The surface our binder covers is one face of a helix, together with the loops around it. It belongs to CSEP0081, a putative effector protein of the barley powdery mildew fungus Blumeria hordei.

Here is the target, possibly just one domain of the protein: MKFSNIPEITTILSLFTSLCATQGVNSGNAKYNCSGVIFYSESINASTAMASTINIGSLNGYPAPYPVYGLSGTAPYHLFPMVKDVMVYAGGVVSKFFLIIDINDIEQGMVYVREGYEGYLPCTAM

And here is the starting nanobody: QVQLVESGGGLVQAGGSLRLSCAASGSISNILLSGWYRQAPGKQRELVAAITGAGKITYADSVKGRFTLSRDNAKNTVYLQMNSLKPEDTAVYYCNVNRGDAYWGQGTQVTVSS

In silico complex, binder last:
């Protein structure tokens, strides 16, 4: 959409730019929406590489076993923390978002935890 | 077809400094993550510092403020400046490049004496 001298169009684009500017520090395509928190492809790809590079459990207990079945990848699966506005988790406080990695070190989506719900909820693919 | 060669390790007294270099041979593209990991005897390999393809840097908590990671893309080289070294920094330091497949250097020994 080209900009024009119409103030309403400029205002709408300004709102879109502001909204995009407030979403995460990550670059690349928006890939998962975890209850309103967006995770981007660069962070996901770098975090997949990190999880595949370190030993299971070596970073505050992560990558940690995720004993589920029915995902498209190859079990077993592990979870690796994802933190809003953090490119790659490297220790410290674990948030409520997690990356799923299969045995072949291929990312299989994200899950999150919610207060009052026992278990993991899937993030929506974008 | 990527070979990584670490250099700059050695023996140093506590409080001293070392600078590690990791030079990559061959053509490097599509790097997802590269950086330094270390392993002390009897311990698991752990992250020290890593840099994404876009240049965002992550440090382990134990080295923040003392270690600085940098990359010279023209030379296909990643550097780790280690200041204020402590005996607990003693380990073999490994360079890693991940492009979906992982490539590891042979390791360079860093020994910090008290």

Every structure and binding effect we discuss is computed, and nothing has been measured. Residues are numbered sequentially along each chain, without an antibody numbering scheme. Each round mutates the nanobody and compares it with the template, our best design so far.

We begin with A54->S in CDR2. The starting design has no reliable pose, so we cannot say what the alanine touches. Predicted binding is much stronger, and this becomes the template. S54 hydrogen-bonds to the target's E42 through both backbone and side chain. A hydroxyl is a natural partner for a carboxylate, and probably helps anchor the loop.

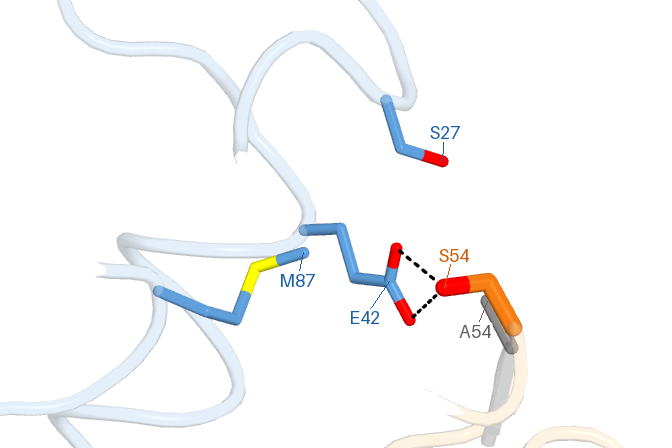
A54->S near the target's S27, E42 and M87, with the old side chain gray, the new one orange and target residues blue. Dashes in these pictures mark polar contacts in a single prediction; the text goes by what most predictions agree on, which may be fewer bonds.

Round two combines S54->A, at that E42 contact, with D101->E in CDR3, where the aspartate has no lasting partner. Predicted affinity is far lower, and no dependable pose emerges. Losing the hydroxyl is the likely cause, though the two mutations are not separated here.

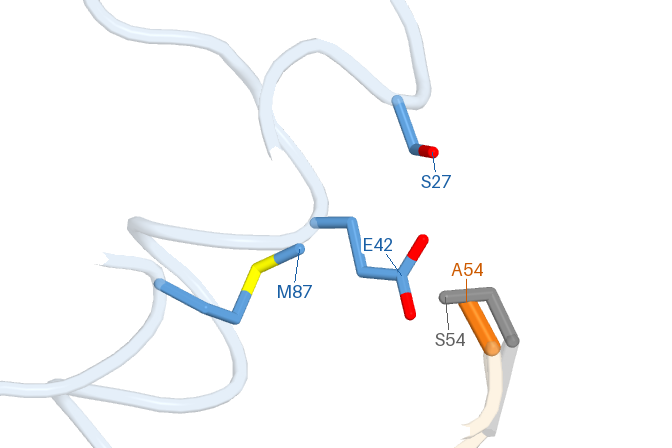
S54->A beside the target's S27, E42 and M87.

Now take L32->M in CDR1, where leucine rests against the target's N45. Predicted binding is much weaker, and the nanobody cannot be placed with confidence. Methionine is also hydrophobic, so leucine's particular shape may matter.

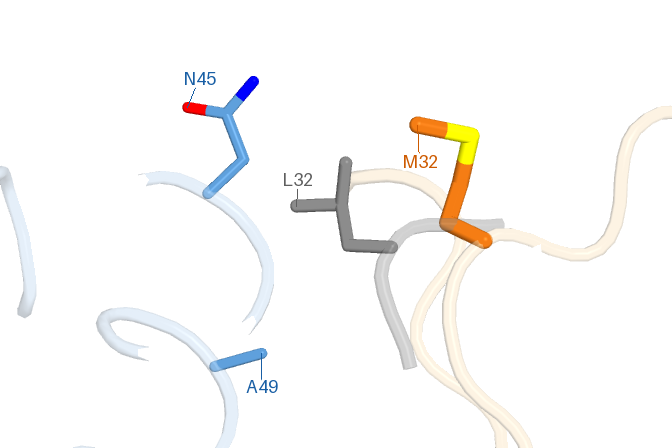
L32->M overlaid on the template's pose, near the target's N45 and A49.

Next come L32->K, at the same N45 contact, and T52->I in CDR2, where threonine hydrogen-bonds to the target's E42. The pair has far lower predicted affinity and no reliable pose. One mutation adds charge at a packing site and the other removes a hydroxyl; either could be responsible.

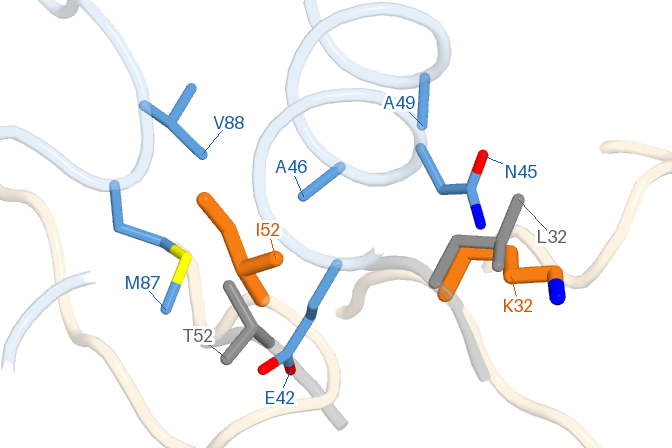
L32->K and T52->I overlaid on the template's pose, with the target's E42, N45, A46 and A49.

Round five pairs K56->V in CDR2 with N98->T in CDR3. The lysine lies against the target's M87, the asparagine against its A49. Predicted binding is weaker. Yet V56 touches both M87 and G24, and T98 still meets A49, so the contacts do not explain the loss.

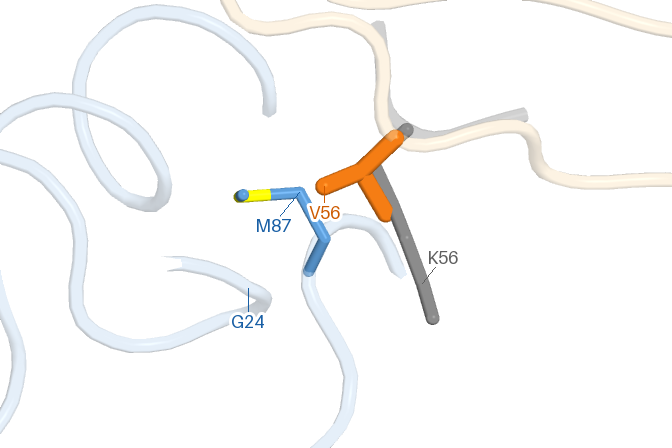
K56->V with the target's G24 and M87.

What about S54->A with K56->S, changing residues that meet the target's E42 and M87, respectively? Predicted affinity is lower. A54 keeps the backbone bond to E42 and touches the target's Q23, while S56 still reaches M87. But the side-chain bond to E42 is gone, as is the binder's L32 contact with N45, and these losses may account for the result.

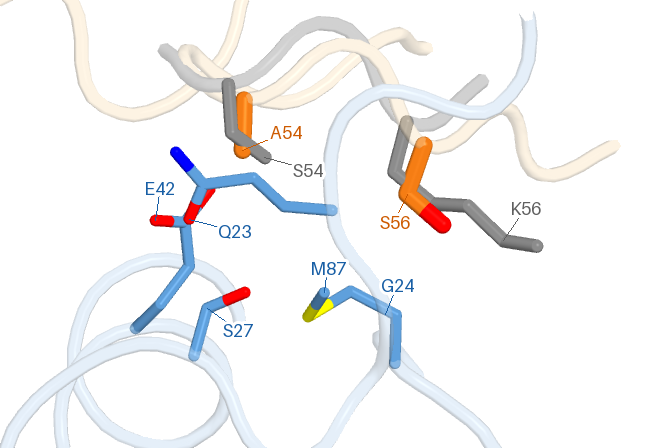
S54->A and K56->S among the target's Q23, G24, S27, E42 and M87.

We turn to Y59->F and N98->V. The tyrosine, in CDR2, only grazes the target's A90, and the asparagine sits against its A49. Here predicted binding is far weaker, with no trustworthy pose. Both mutations remove polar groups, but we cannot tell which matters.

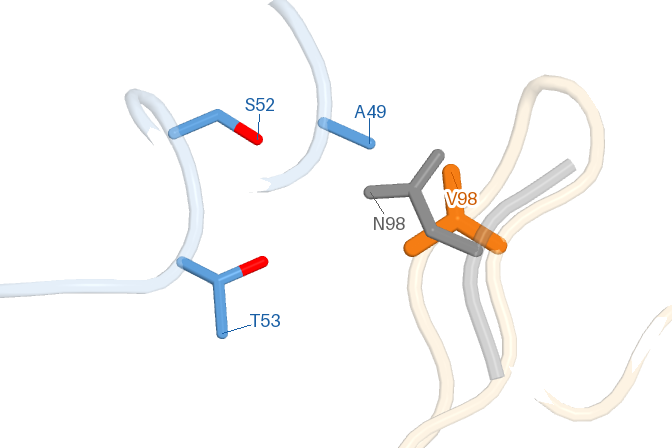
N98->V overlaid on the template's pose, near the target's A49, S52 and T53.

Round eight tests T52->I alone, at the threonine that hydrogen-bonds to the target's E42. Predicted affinity is much lower, and the pose becomes uncertain. Isoleucine is branched like threonine but larger and without a hydroxyl, suggesting that this spot needs a small hydrogen-bond donor.

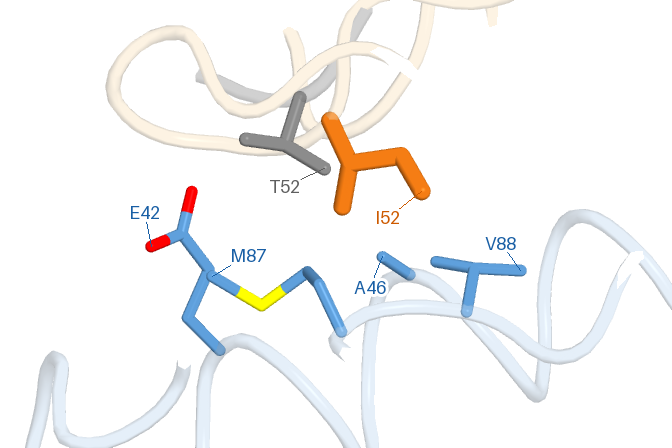
T52->I overlaid on the template's pose, with the target's E42, A46, M87 and V88.

With L32->I we revisit the leucine against the target's N45. The result is much weaker predicted binding and no convincing placement. Merely moving the branch point is enough, which again points to a need for leucine's shape.

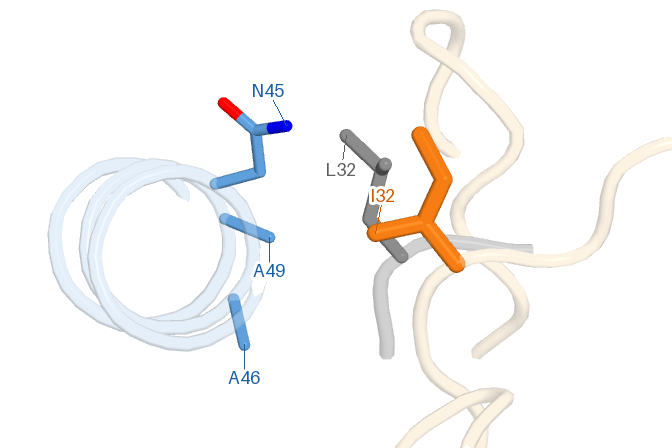
L32->I overlaid on the template's pose, near the target's N45, A46 and A49.

Next door, L33->M changes a leucine nestled against the target's A49 and M50. Predicted affinity is far lower, without a reliable pose. This hydrophobic patch of helix may suit a compact, branched side chain better than a long, flexible one.

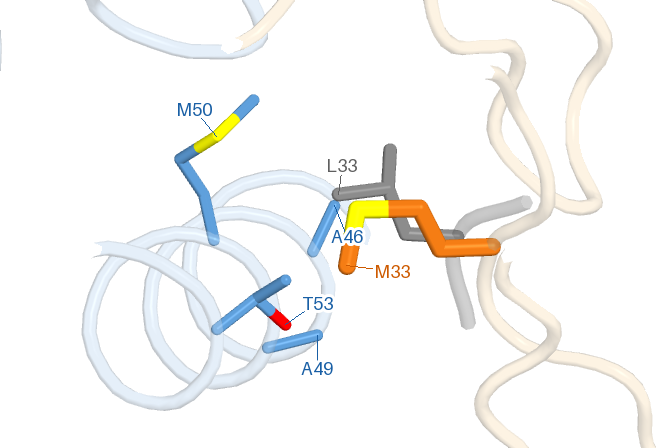
L33->M overlaid on the template's pose, with the target's A46, A49, M50 and T53.

Then comes G53->N in CDR2, where glycine's backbone hydrogen-bonds to the target's E42. Predicted binding is much weaker, and the model settles on no clear pose. A side chain here may crowd the glutamate or disturb a turn that relies on glycine's flexibility.

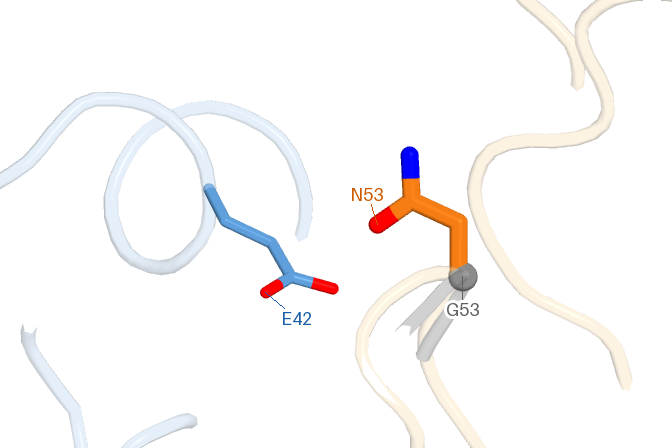
G53->N overlaid on the template's pose, beside the target's E42.

Round twelve makes two CDR2 mutations, K56->N and T58->I. The lysine touches the target's M87, the threonine its A90. Predicted affinity is higher, and both enter the template. N56 keeps the M87 contact and adds a hydrogen bond to the backbone of the target's G24, while I58 leans on its V88. The short amide seems well placed, but neither mutation can be credited alone.

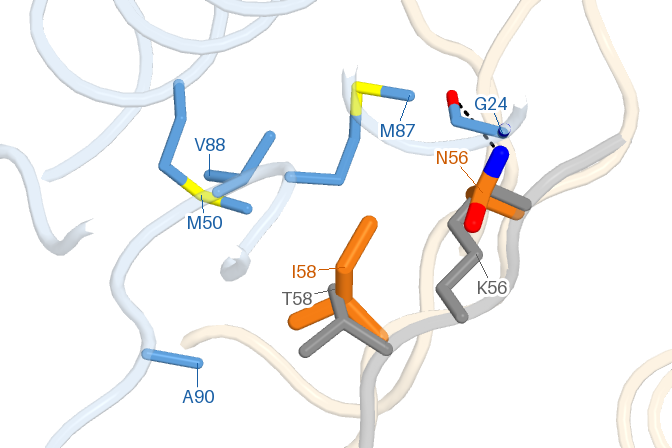
K56->N and T58->I with the target's G24, M50, M87, V88 and A90.

On this new template, D101->K reverses the charge of a CDR3 residue with no persistent target contact. Predicted binding is essentially unchanged, and we keep the aspartate. The lysine finds no regular partner either, which is probably why charge matters so little here.

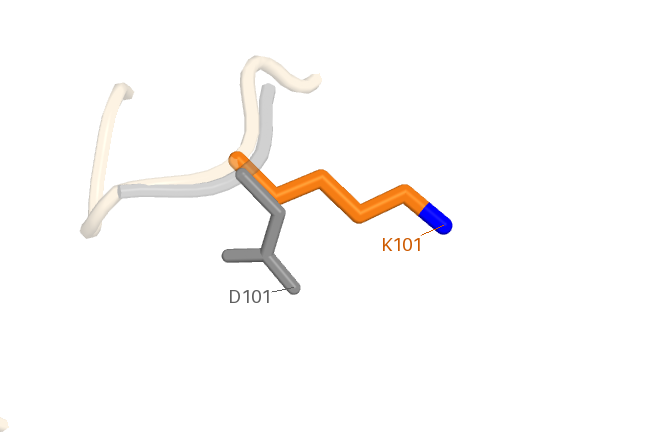
D101->K, with no target residue close enough to draw.

Now consider L33->Y and T52->F. The leucine meets the target's A49 and M50; the threonine bonds to its E42 and now also touches M87. Far lower predicted affinity follows, with no dependable pose. Either ring could be too bulky, and phenylalanine cannot replace threonine's hydrogen bond.

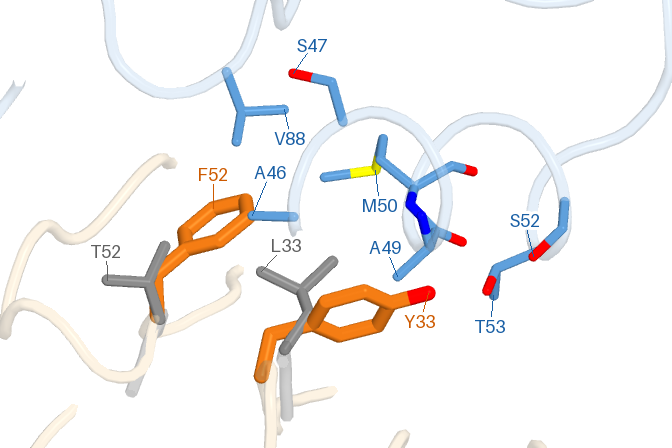
L33->Y and T52->F overlaid on the template's pose, near the target's A46, A49, M50 and V88.

Round fifteen joins L32->M, at the target's N45, with S54->I, at the serine bonded twice to its E42. Predicted binding is much weaker, and the placement is again unreliable. L32->M did this alone on the earlier template, so we cannot judge isoleucine's share.

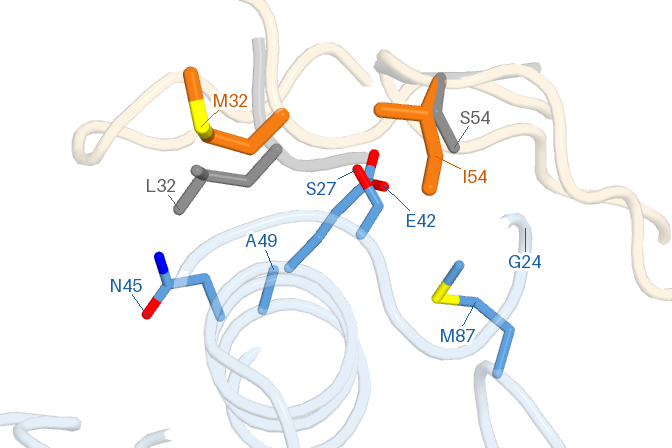
L32->M and S54->I overlaid on the template's pose, with the target's E42, N45 and A49.

Next, S54->A by itself removes the hydroxyl that bonds to the target's E42. Predicted affinity is lower. A54 still touches E42 and keeps its backbone bond, but the binder's T52 and G53 both lose their bonds to that glutamate, and T52 picks up the target's A46. The serine therefore seems to organize its neighbours too.

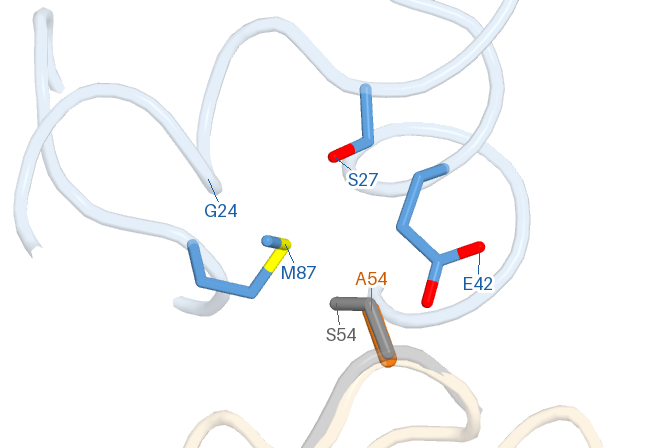
S54->A with the target's G24, S27, E42 and M87.

In CDR1, I28->T changes a residue with no consistent hold on the target. Predicted binding stays about the same, and the template stands. T28 makes no lasting contact either, and the binder's T52 slips off the target's M87 at little apparent cost.

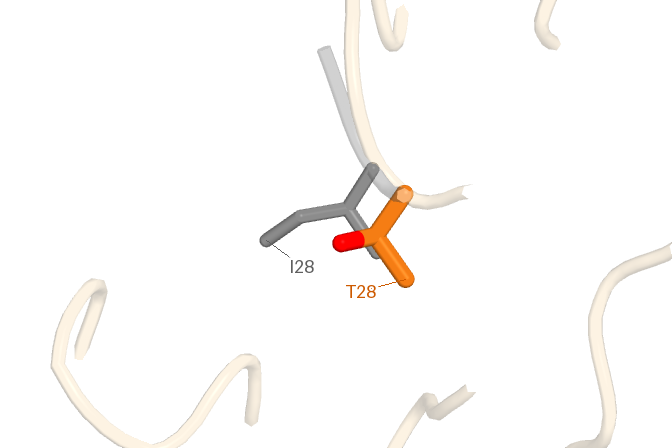
I28->T, with no target residue within drawing range.

Round eighteen combines I28->T, away from the interface, with I58->N, where isoleucine rests on the target's V88. Predicted affinity is much the same, so neither is kept. N58 touches V88 and hydrogen-bonds to its backbone, while the binder's Y37 and L47 gain contacts with the target's M50 and A90, respectively. Position 58 apparently accepts polar or hydrophobic chemistry.

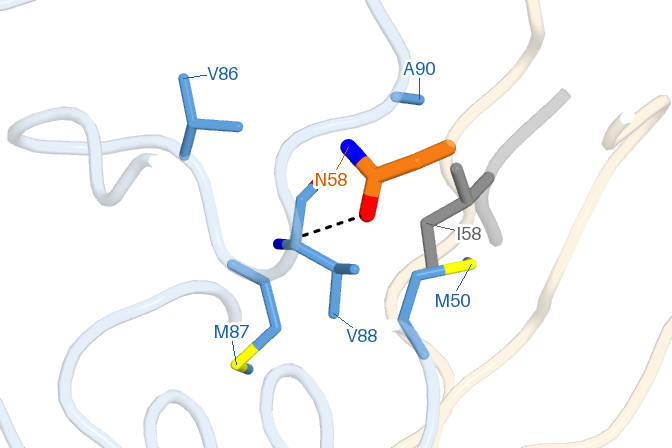
I58->N among the target's M50, V86, M87, V88 and A90.

The best design overall is thus the one from round twelve, carrying A54->S, K56->N and T58->I. Its predicted binding is far stronger than at the start, though confidence in the modelled interface is only moderate.

Here is its sequence: QVQLVESGGGLVQAGGSLRLSCAASGSISNILLSGWYRQAPGKQRELVAAITGSGNIIYADSVKGRFTLSRDNAKNTVYLQMNSLKPEDTAVYYCNVNRGDAYWGQGTQVTVSS

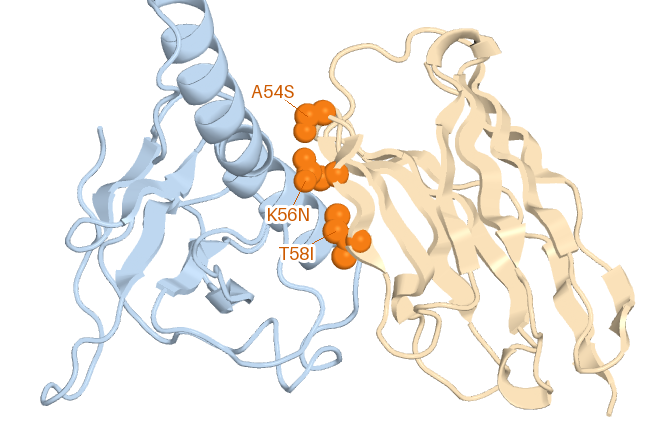
The whole final complex, with the target pale blue, the binder pale orange and the side chains that differ from the start as orange spheres.

So what does this target want? Above all, the predictions favor small residues gathered around its E42: hydroxyls at binder positions 52 and 54, with glycine between them. Along the helix they favor leucines at binder positions 32 and 33, against the target's N45, A49 and M50. The binder's N56 reaches the target's G24 and M87, and either isoleucine or asparagine at 58 can meet V88.

The binder's N98 is best left against the target's A49, although it was never changed alone. Framework residues, none of them varied, complete the modelled interface: Y37 and W104 on the target's T53, L47 on its M50, and Q44 and R45 at its N55.

Binder positions 28 and 101 appear to allow some freedom. What the predictions advise against is removing hydroxyls or adding bulk around the target's E42, and replacing either CDR1 leucine, even with a close chemical relative.